Engineer: The target is a hemerythrin domain-containing protein from Streptosporangiaceae, with this sequence: MAKVVQEGDVIDVIVEQHKRIRQLFSEVTHGRGKARAKAFAELAHLLTVHEEAEEKVVHPVTRGVARGVAEARVHEEDEAKKLLGRLVEMGPDAEGFEEMFSLLKHDVDTHATNEQREEFPKLREHCDEDRLRAMAEEFRGVQALKGGQRSR

The starting minibinder is: SDDDDDEEKEAAKERAFALLERLVKRLKKARKIIRKRGHEEAEEILEKAFELFIELMRFLVIHADDADEEGIRRFYQNVQLLQRYIEEIERLLQ

A model of the two together, with the target as the first chain:
């Protein structure tokens, strides 16, 4: 039974979180009022802990085998953090929020594609499955520590 | 890394954000009118104006801290262009 709880590798974890992030983008885009504000708060949190875990656990491994690939991903994340920070300051009811949110969505979608196309193949070439599973535990651990801190 | 220069840069960025916010309000008002009544020429300019607004906001958020004087000059030239787009849309919808 303990073996059954040990799930997929770090790439599986990240891809599942990409799916949740896309769902939250849709909920914010199509939501209104309190539901929209709640979805945006959830998205902001998930993006923050998702990118922090990638930067601490995943991209350093990629840097060891494909420095340019890793640096490009970190650069994309830095820009996304700046856009997200501005959106948080604006709030979902501010003028220009929808336009800036659409920009963030595009950039995050592009970033996820770049990870899947360019980074994840490098990880699979360099890391065996046991290492990728260990990285999944590390990834979730970083998110749990960061998730305990309030972002205000 | 002068503290006075950083404060002045942040104040300028905040003024620019406030200006762009006022401009997008006008764009959104025009968009509602165009959606209700139709106006092909105004709609074409509106699309360009929203794209330019997004580029200007991206500049302020991502690039402004590292911009040289020429980059800042181009930014304000493009703000003026956005203002001209908005004025033309509003003229067409009167």
């Amino acid at each position: 039974m303990a073996k059954v709880v040990q799930e997929g590798d770090v790439i599986d974890v990240i891809v599942e979180q990409h799916k949740r992030i896309r769902q939250l983008f849709s909920e914010v885009t199509h939501g209104r009022g309190k539901a929209r504000a709640k979805a945006f708060a959830e998205l902001a949190h998930l993006l923050t802990v998702h990118e922090e875990a990638e930067e601490k656990v995943v991209h350093p491994v990629t840097r060891g085998v494909a420095r340019g690939v890793a640096e490009a991903r970190v650069h994309e994340e830095d820009e996304a953090k700046k856009l997200l920070g501005r959106l948080v300051e604006m709030g979902p009811d501010a003028e220009g929020f929808e336009e800036m949110f659409s920009l963030l969505k595009h950039d995050v979608d592009t970033h996820a594609t770049n990870e899947q196309r360019e980074e994840f193949p490098k990880l699979r070439e360099h890391c065996d499955e046991d290492r990728l599973r260990a990285m999944a535990e590390e990834f979730r651990g970083v998110q749990a520590l960061k998730g305990g801190q309030r972002s205000r | 890394s002068d503290d006075d220069d950083d404060e002045e840069k942040e104040a300028a960025k905040e003024r620019a954000f406030a200006l762009l916010e006022r401009l997008v309000k006008r764009l959104k008002k025009a968009r509602k009118i165009i959606r209700k009544r139709g106006h092909e020429e105004a709609e074409e300019i509106l699309e360009k104006a929203f794209e330019l607004f997004i580029e200007l906001m991206r500049f302020l958020v991502i690039h402004a801290d590292d911009a040289d004087e020429e980059g800042i000059r181009r930014f304000y030239q493009n703000v003026q262009l956005l203002q001209r787009y908005i004025e033309e849309i509003e003229r067409l919808l009167q």

Analyst: All structures here, and all verdicts on whether a mutation strengthens, weakens or maintains binding, are computed rather than measured.

Engineer: What does R58E do in the binder's second helix?

Analyst: Predicted binding is much weaker. Arg58 forms salt bridges with the target's Glu79 and Asp107 and lies against its Leu103. Glutamate probably turns that attraction into repulsion, and the design has no reliable docked arrangement.

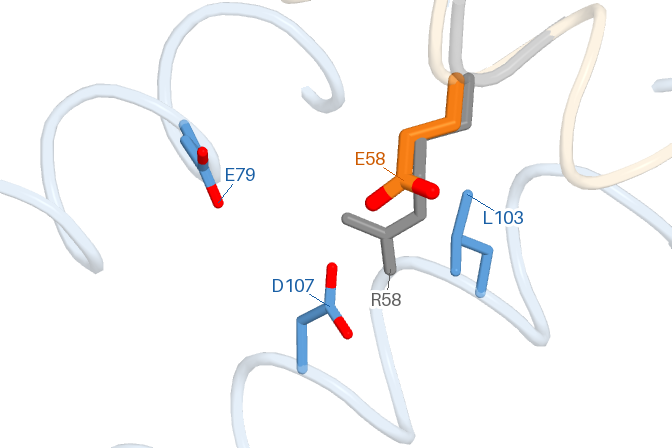
R58E near target Glu79, Leu103 and Asp107, with the old side chain gray, the new one orange and target residues blue. Only one of the repeated predictions is pictured each time, with dashes for its possible hydrogen bonds; only those that persist from model to model count as bonds in the text.

Engineer: And F17R, in the first helix?

Analyst: The modelled interaction gets far weaker. Phe17 rests against the target's Arg86, so arginine would bring like charges together. That may be why the binder's placement becomes uncertain.

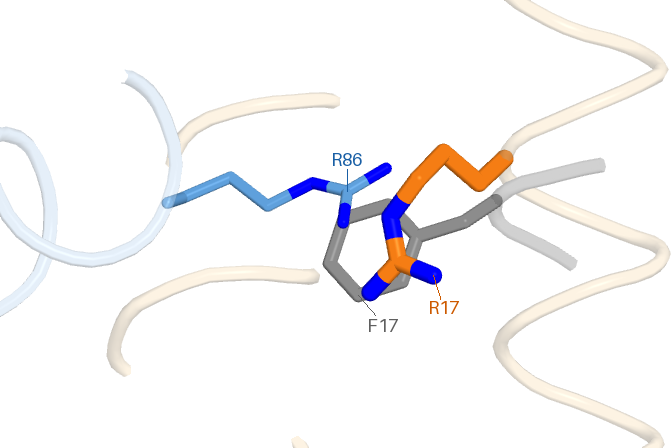
F17R beside target Arg86.

Engineer: How does F53R fare in the second helix?

Analyst: It is computed to be strongly unfavorable. Phe53 covers the target's Gly96 and Glu99. Arginine could in principle pair with that glutamate, but no dependable complex emerges. Perhaps this spot accommodates a charged group poorly.

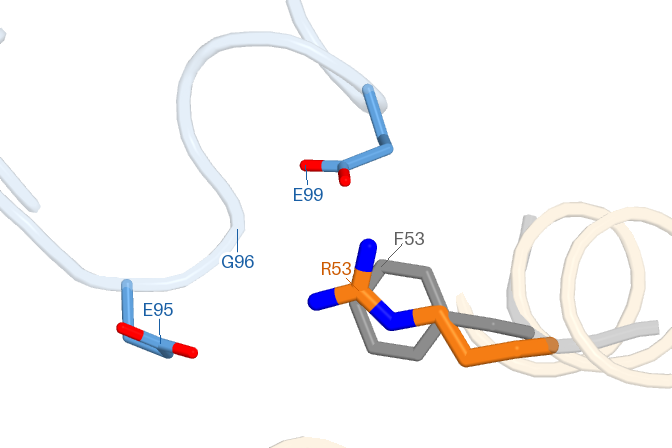
F53R with target Glu95, Gly96 and Glu99.

Engineer: What about F17E?

Analyst: Predicted binding is sharply reduced, again without a trustworthy binding geometry. Glutamate complements the charge of target Arg86, yet it fails as arginine does. Losing the phenylalanine ring seems to matter more than which charge replaces it.

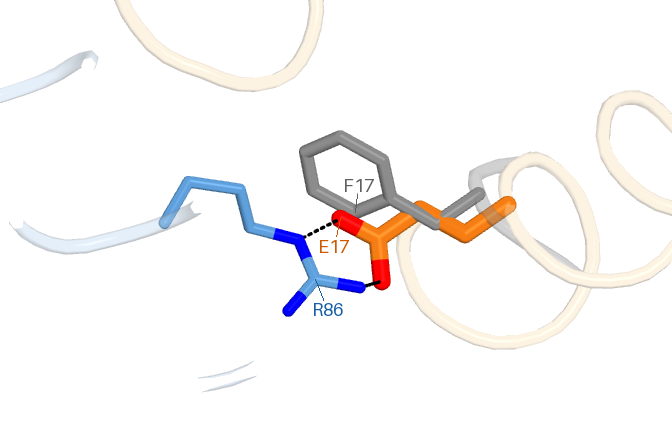
F17E next to target Arg86.

Engineer: Suppose that position stays nonpolar, with F17M?

Analyst: Predicted binding is far weaker here too, and the docking is unresolved. Methionine is hydrophobic but flexible, so it may lack the flat, rigid surface that Phe17 offers target Arg86.

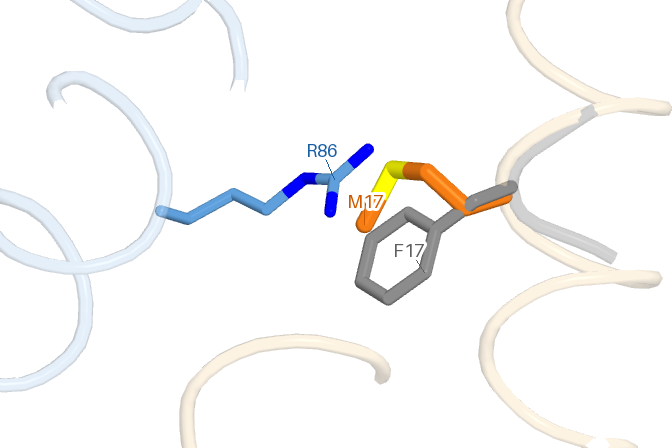
F17M alongside target Arg86.

Engineer: What happens with F53K?

Analyst: The modelled interaction gets much weaker, leaving the binder's position in doubt. Like arginine, lysine replaces the nonpolar cover over target Gly96 and Glu99 with a charge that may be costly to bury. The starting design remains the current lead.

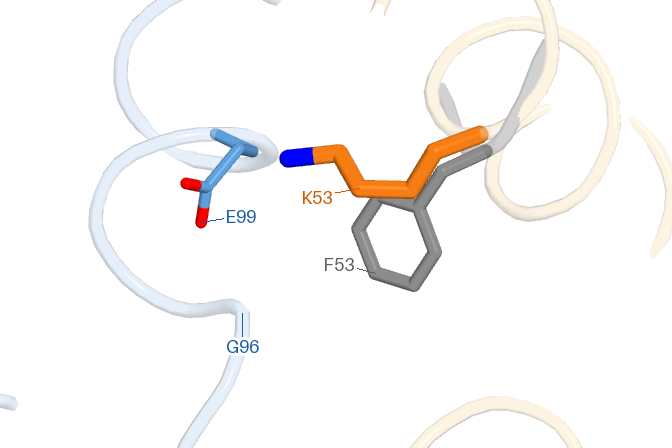
F53K, laid onto the earlier design's pose, with target Gly96 and Glu99.

Engineer: What does E21Q do in the first helix?

Analyst: Predicted binding is greatly improved, and this design becomes the current lead. Glu21 sits against Glu95 in a target loop, acid beside acid. Glutamine keeps that contact, drops the charge and hydrogen-bonds to the Glu95 backbone, which plausibly explains the gain.

Elsewhere, binder Glu14 gains a salt bridge with target Arg86, and Phe17 reaches target Met90 and Met100. Binder Phe53 loses touch with target Gly96, and Arg58 gives up its bridge to target Glu79.

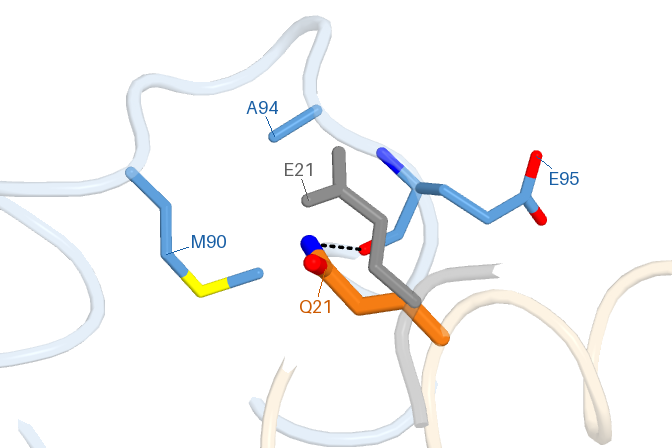
E21Q with target Met90, Ala94 and Glu95.

Engineer: With Gln21 in place, how does R58F compare?

Analyst: It is computed to be highly unfavorable. Phenylalanine still touches target Leu103 but cannot reproduce the salt bridge to Asp107, the likely cost. Binder Phe17 also loses target Met100, although Phe53 regains Gly96.

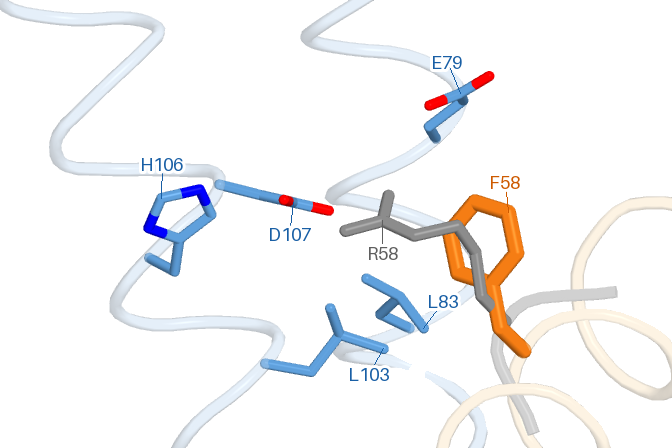
R58F among target Glu79, Leu83, Leu103, His106 and Asp107.

Engineer: And I54K, in the second helix?

Analyst: Predicted binding is stronger, so Lys54 joins Gln21 in the current lead. Ile54 contacts the target's Glu99 and Leu103, whereas lysine in this model retains only Leu103. No new salt bridge appears, so the contacts don't explain the gain. A positive charge may simply suit this acidic neighborhood.

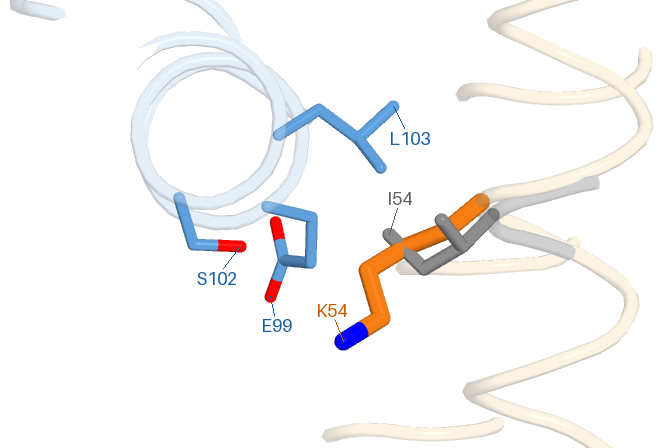
I54K near target Glu99, Ser102 and Leu103.

Engineer: Does E51D, on the same helix, change anything?

Analyst: Predicted binding is essentially unchanged. Neither Glu51 nor the shorter aspartate makes lasting contact with the target, and the charge is the same. The current lead keeps Glu51.

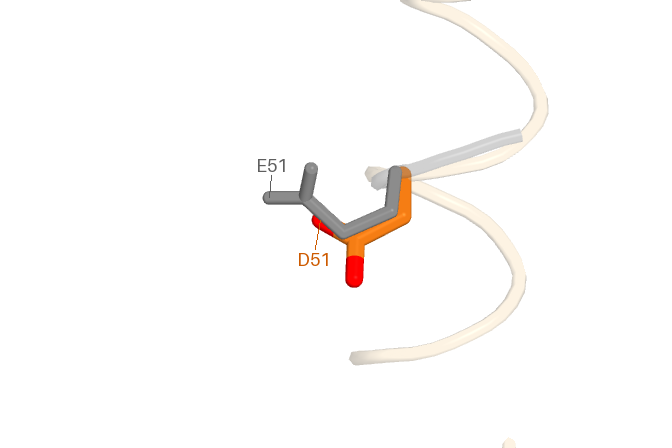
E51D, with no target residue close enough to be drawn.

Engineer: What is the effect of R58V?

Analyst: The modelled interaction gets far weaker. Valine preserves the contact with target Leu103 but forfeits the bridge to Asp107. With small and large hydrophobic replacements both falling short, arginine's charge and reach look important.

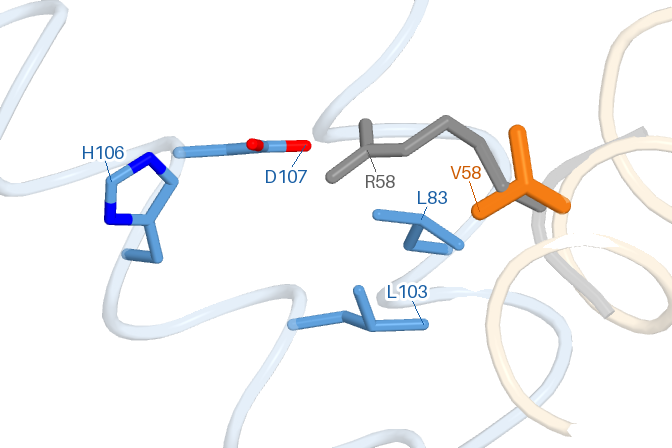
R58V with target Leu83, Leu103, His106 and Asp107.

Engineer: How about F17Y, which adds a hydroxyl to the ring?

Analyst: Predicted binding is reduced. Phe17 in the current lead nestles against target Arg86, Met90 and Met100, while tyrosine holds only Arg86. The polar hydroxyl may fit poorly by the methionines. Binder Ile62 also loses a backbone hydrogen bond to target Lys82.

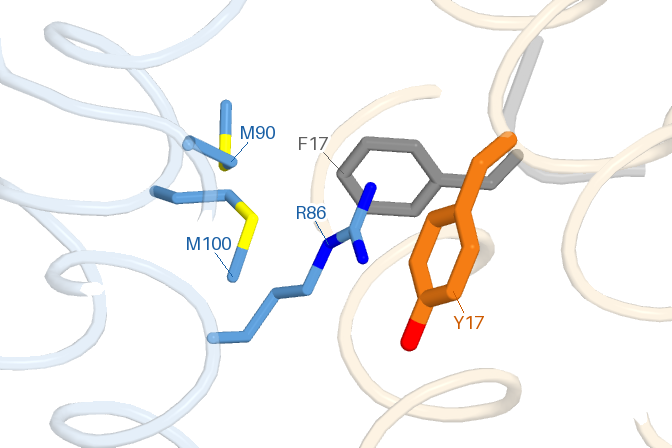
F17Y by target Arg86, Met90 and Met100.

Engineer: And F17L?

Analyst: That mutation is computed to be unfavorable. Leucine also keeps target Arg86 and misses both methionines, and a new contact between binder Val61 and target Met100 doesn't compensate. Together, the variants suggest that this site needs phenylalanine's shape as well as its nonpolar character.

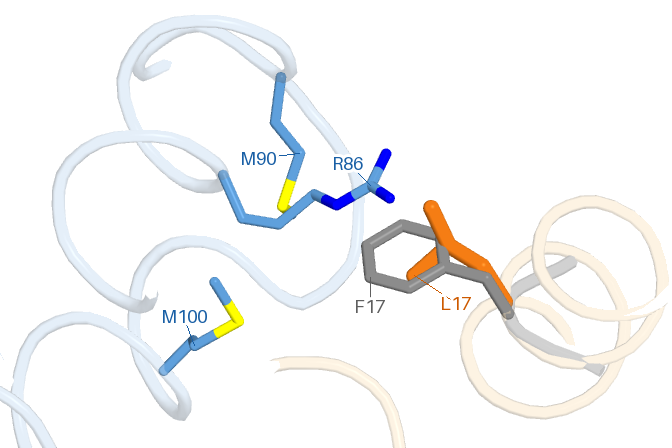
F17L facing target Arg86, Met90 and Met100.

Engineer: What comes of K28H, in the first helix?

Analyst: The modelled interaction gets stronger, and His28 is carried into the current lead with Gln21 and Lys54. Lys28 makes salt bridges to target Glu95 and Glu99, and histidine trades them for a hydrogen bond to Glu99. That trade doesn't obviously account for the gain, though exposed salt bridges often contribute little, and a shorter, stiffer side chain may fit better.

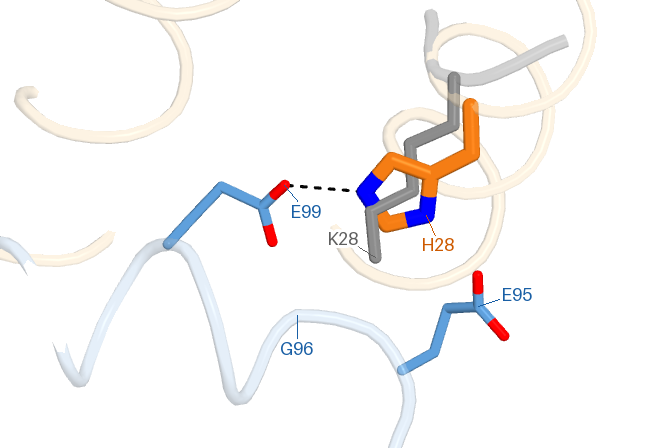
K28H with target Glu95, Gly96 and Glu99.

Engineer: How does I62R do, further along the second helix?

Analyst: Predicted binding is weaker. Ile62 lies against target Glu79, Lys82 and Leu83, with a backbone hydrogen bond to Lys82. Arginine gains salt bridges to target Glu79 and Asp107 and a hydrogen bond to the Glu79 backbone, but abandons Lys82 and Leu83. Binder Val24 also loses target Glu99. The snug fit of isoleucine appears to be worth more than the added charge pairs.

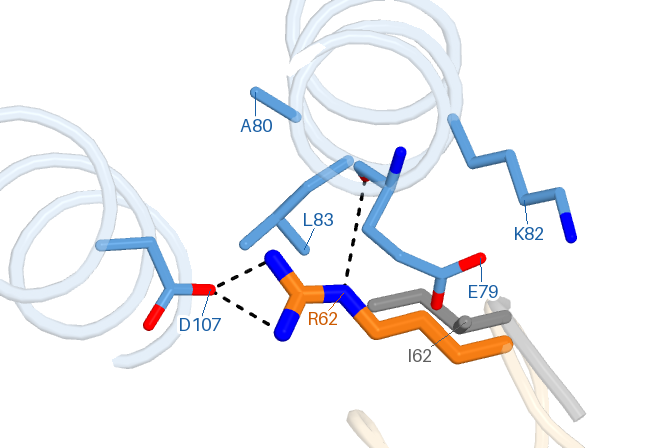
I62R among target Glu79, Ala80, Lys82, Leu83 and Asp107.

Engineer: What about V24I, in the first helix?

Analyst: It leaves predicted binding about the same. Isoleucine keeps valine's contacts with target Glu95 and Glu99 and adds Gly96. There seems to be room for the extra carbon but little reward, so Val24 stays.

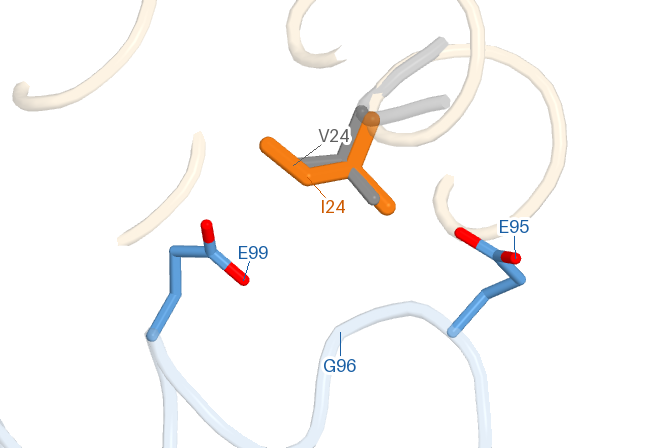
V24I against target Glu95, Gly96 and Glu99.

Engineer: And F53L?

Analyst: Predicted binding is effectively unchanged, and the current lead keeps Phe53. The ring covers target Gly96 and Glu99, while leucine only grazes Glu99. Binder Val24 shifts from target Glu99 to Gly96, Val61 gains target Met100, and Ile62 loses its close fit against target Lys82. Staying nonpolar may matter more here than being aromatic, though arginine and lysine were tried in the starting design, so the comparison is indirect.

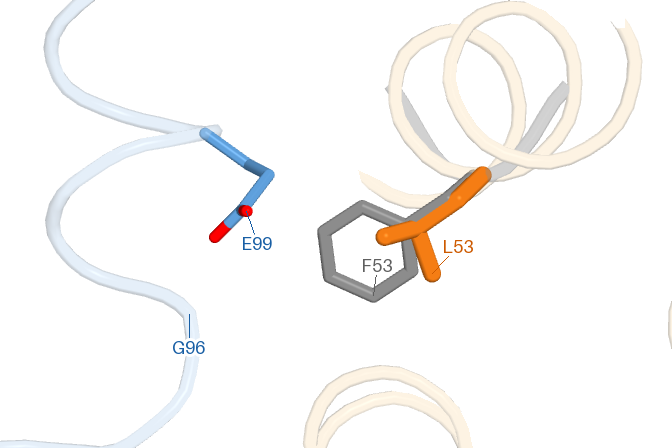
F53L over target Gly96 and Glu99.

Engineer: What does R58V do now that His28 is present?

Analyst: Predicted binding is reduced, though less severely than before. Valine again touches target Leu103 without bridging to Asp107, and binder Ile62 no longer rests against target Lys82. The salt bridge seems to matter in this background too, so Arg58 stays.

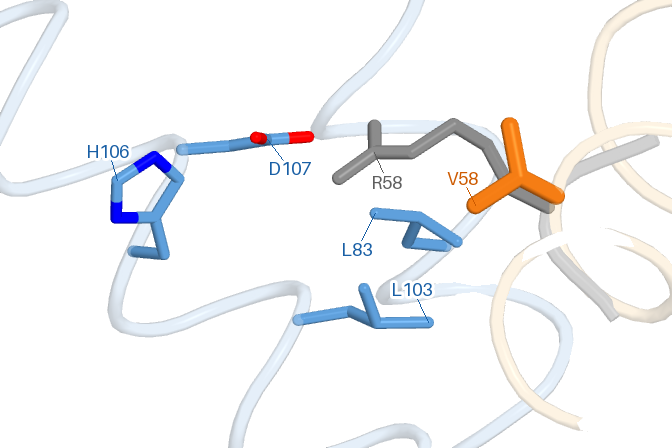
R58V near target Leu83, Leu103, His106 and Asp107.

Engineer: Which design comes out best overall?

Analyst: The one combining E21Q, K28H and I54K. Its predicted binding is much stronger than the starting design's, and its interface is modelled with confidence. Its sequence is: SDDDDDEEKEAAKERAFALLQRLVKRLHKARKIIRKRGHEEAEEILEKAFELFKELMRFLVIHADDADEEGIRRFYQNVQLLQRYIEEIERLLQ

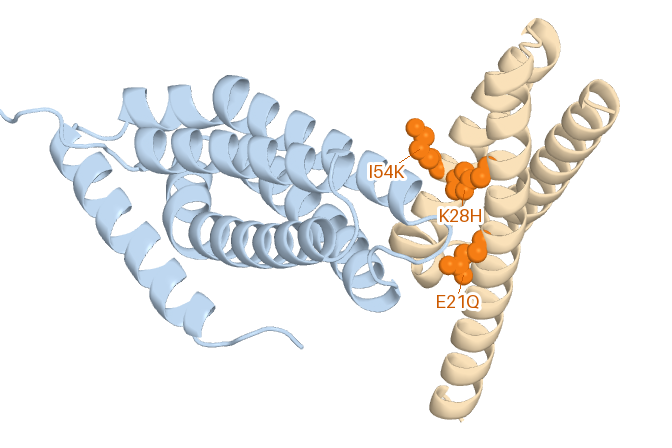
The whole final complex, with the target pale blue, the binder pale orange and side chains that differ from the start as orange spheres.

Engineer: So what does this target want from a binder?

Analyst: The predictions favor a nonpolar center with well-placed polar groups around it. On the binder's first helix, they favor Phe17 against target Arg86, Met90 and Met100, with Glu14 pairing with Arg86. Neutral hydrogen-bonding side chains suit the acidic patch: Gln21 for the target's Glu95 backbone and His28 for its Glu99. Valine or isoleucine serves at position 24.

On the second helix, they favor Arg58 reaching target Asp107, Lys54 alongside target Glu99 and Leu103, phenylalanine or leucine at position 53, and Ile62 against target Glu79, Lys82 and Leu83. Binder Lys25, Phe50, Met57 and Val61 also line the interface, but their preferences are untested.

The predictions argue against replacing Phe17, putting an acid at position 21, placing a positive charge at 53, swapping Arg58 for an acidic or hydrophobic residue, or trading the close fit of Ile62 for extra salt bridges.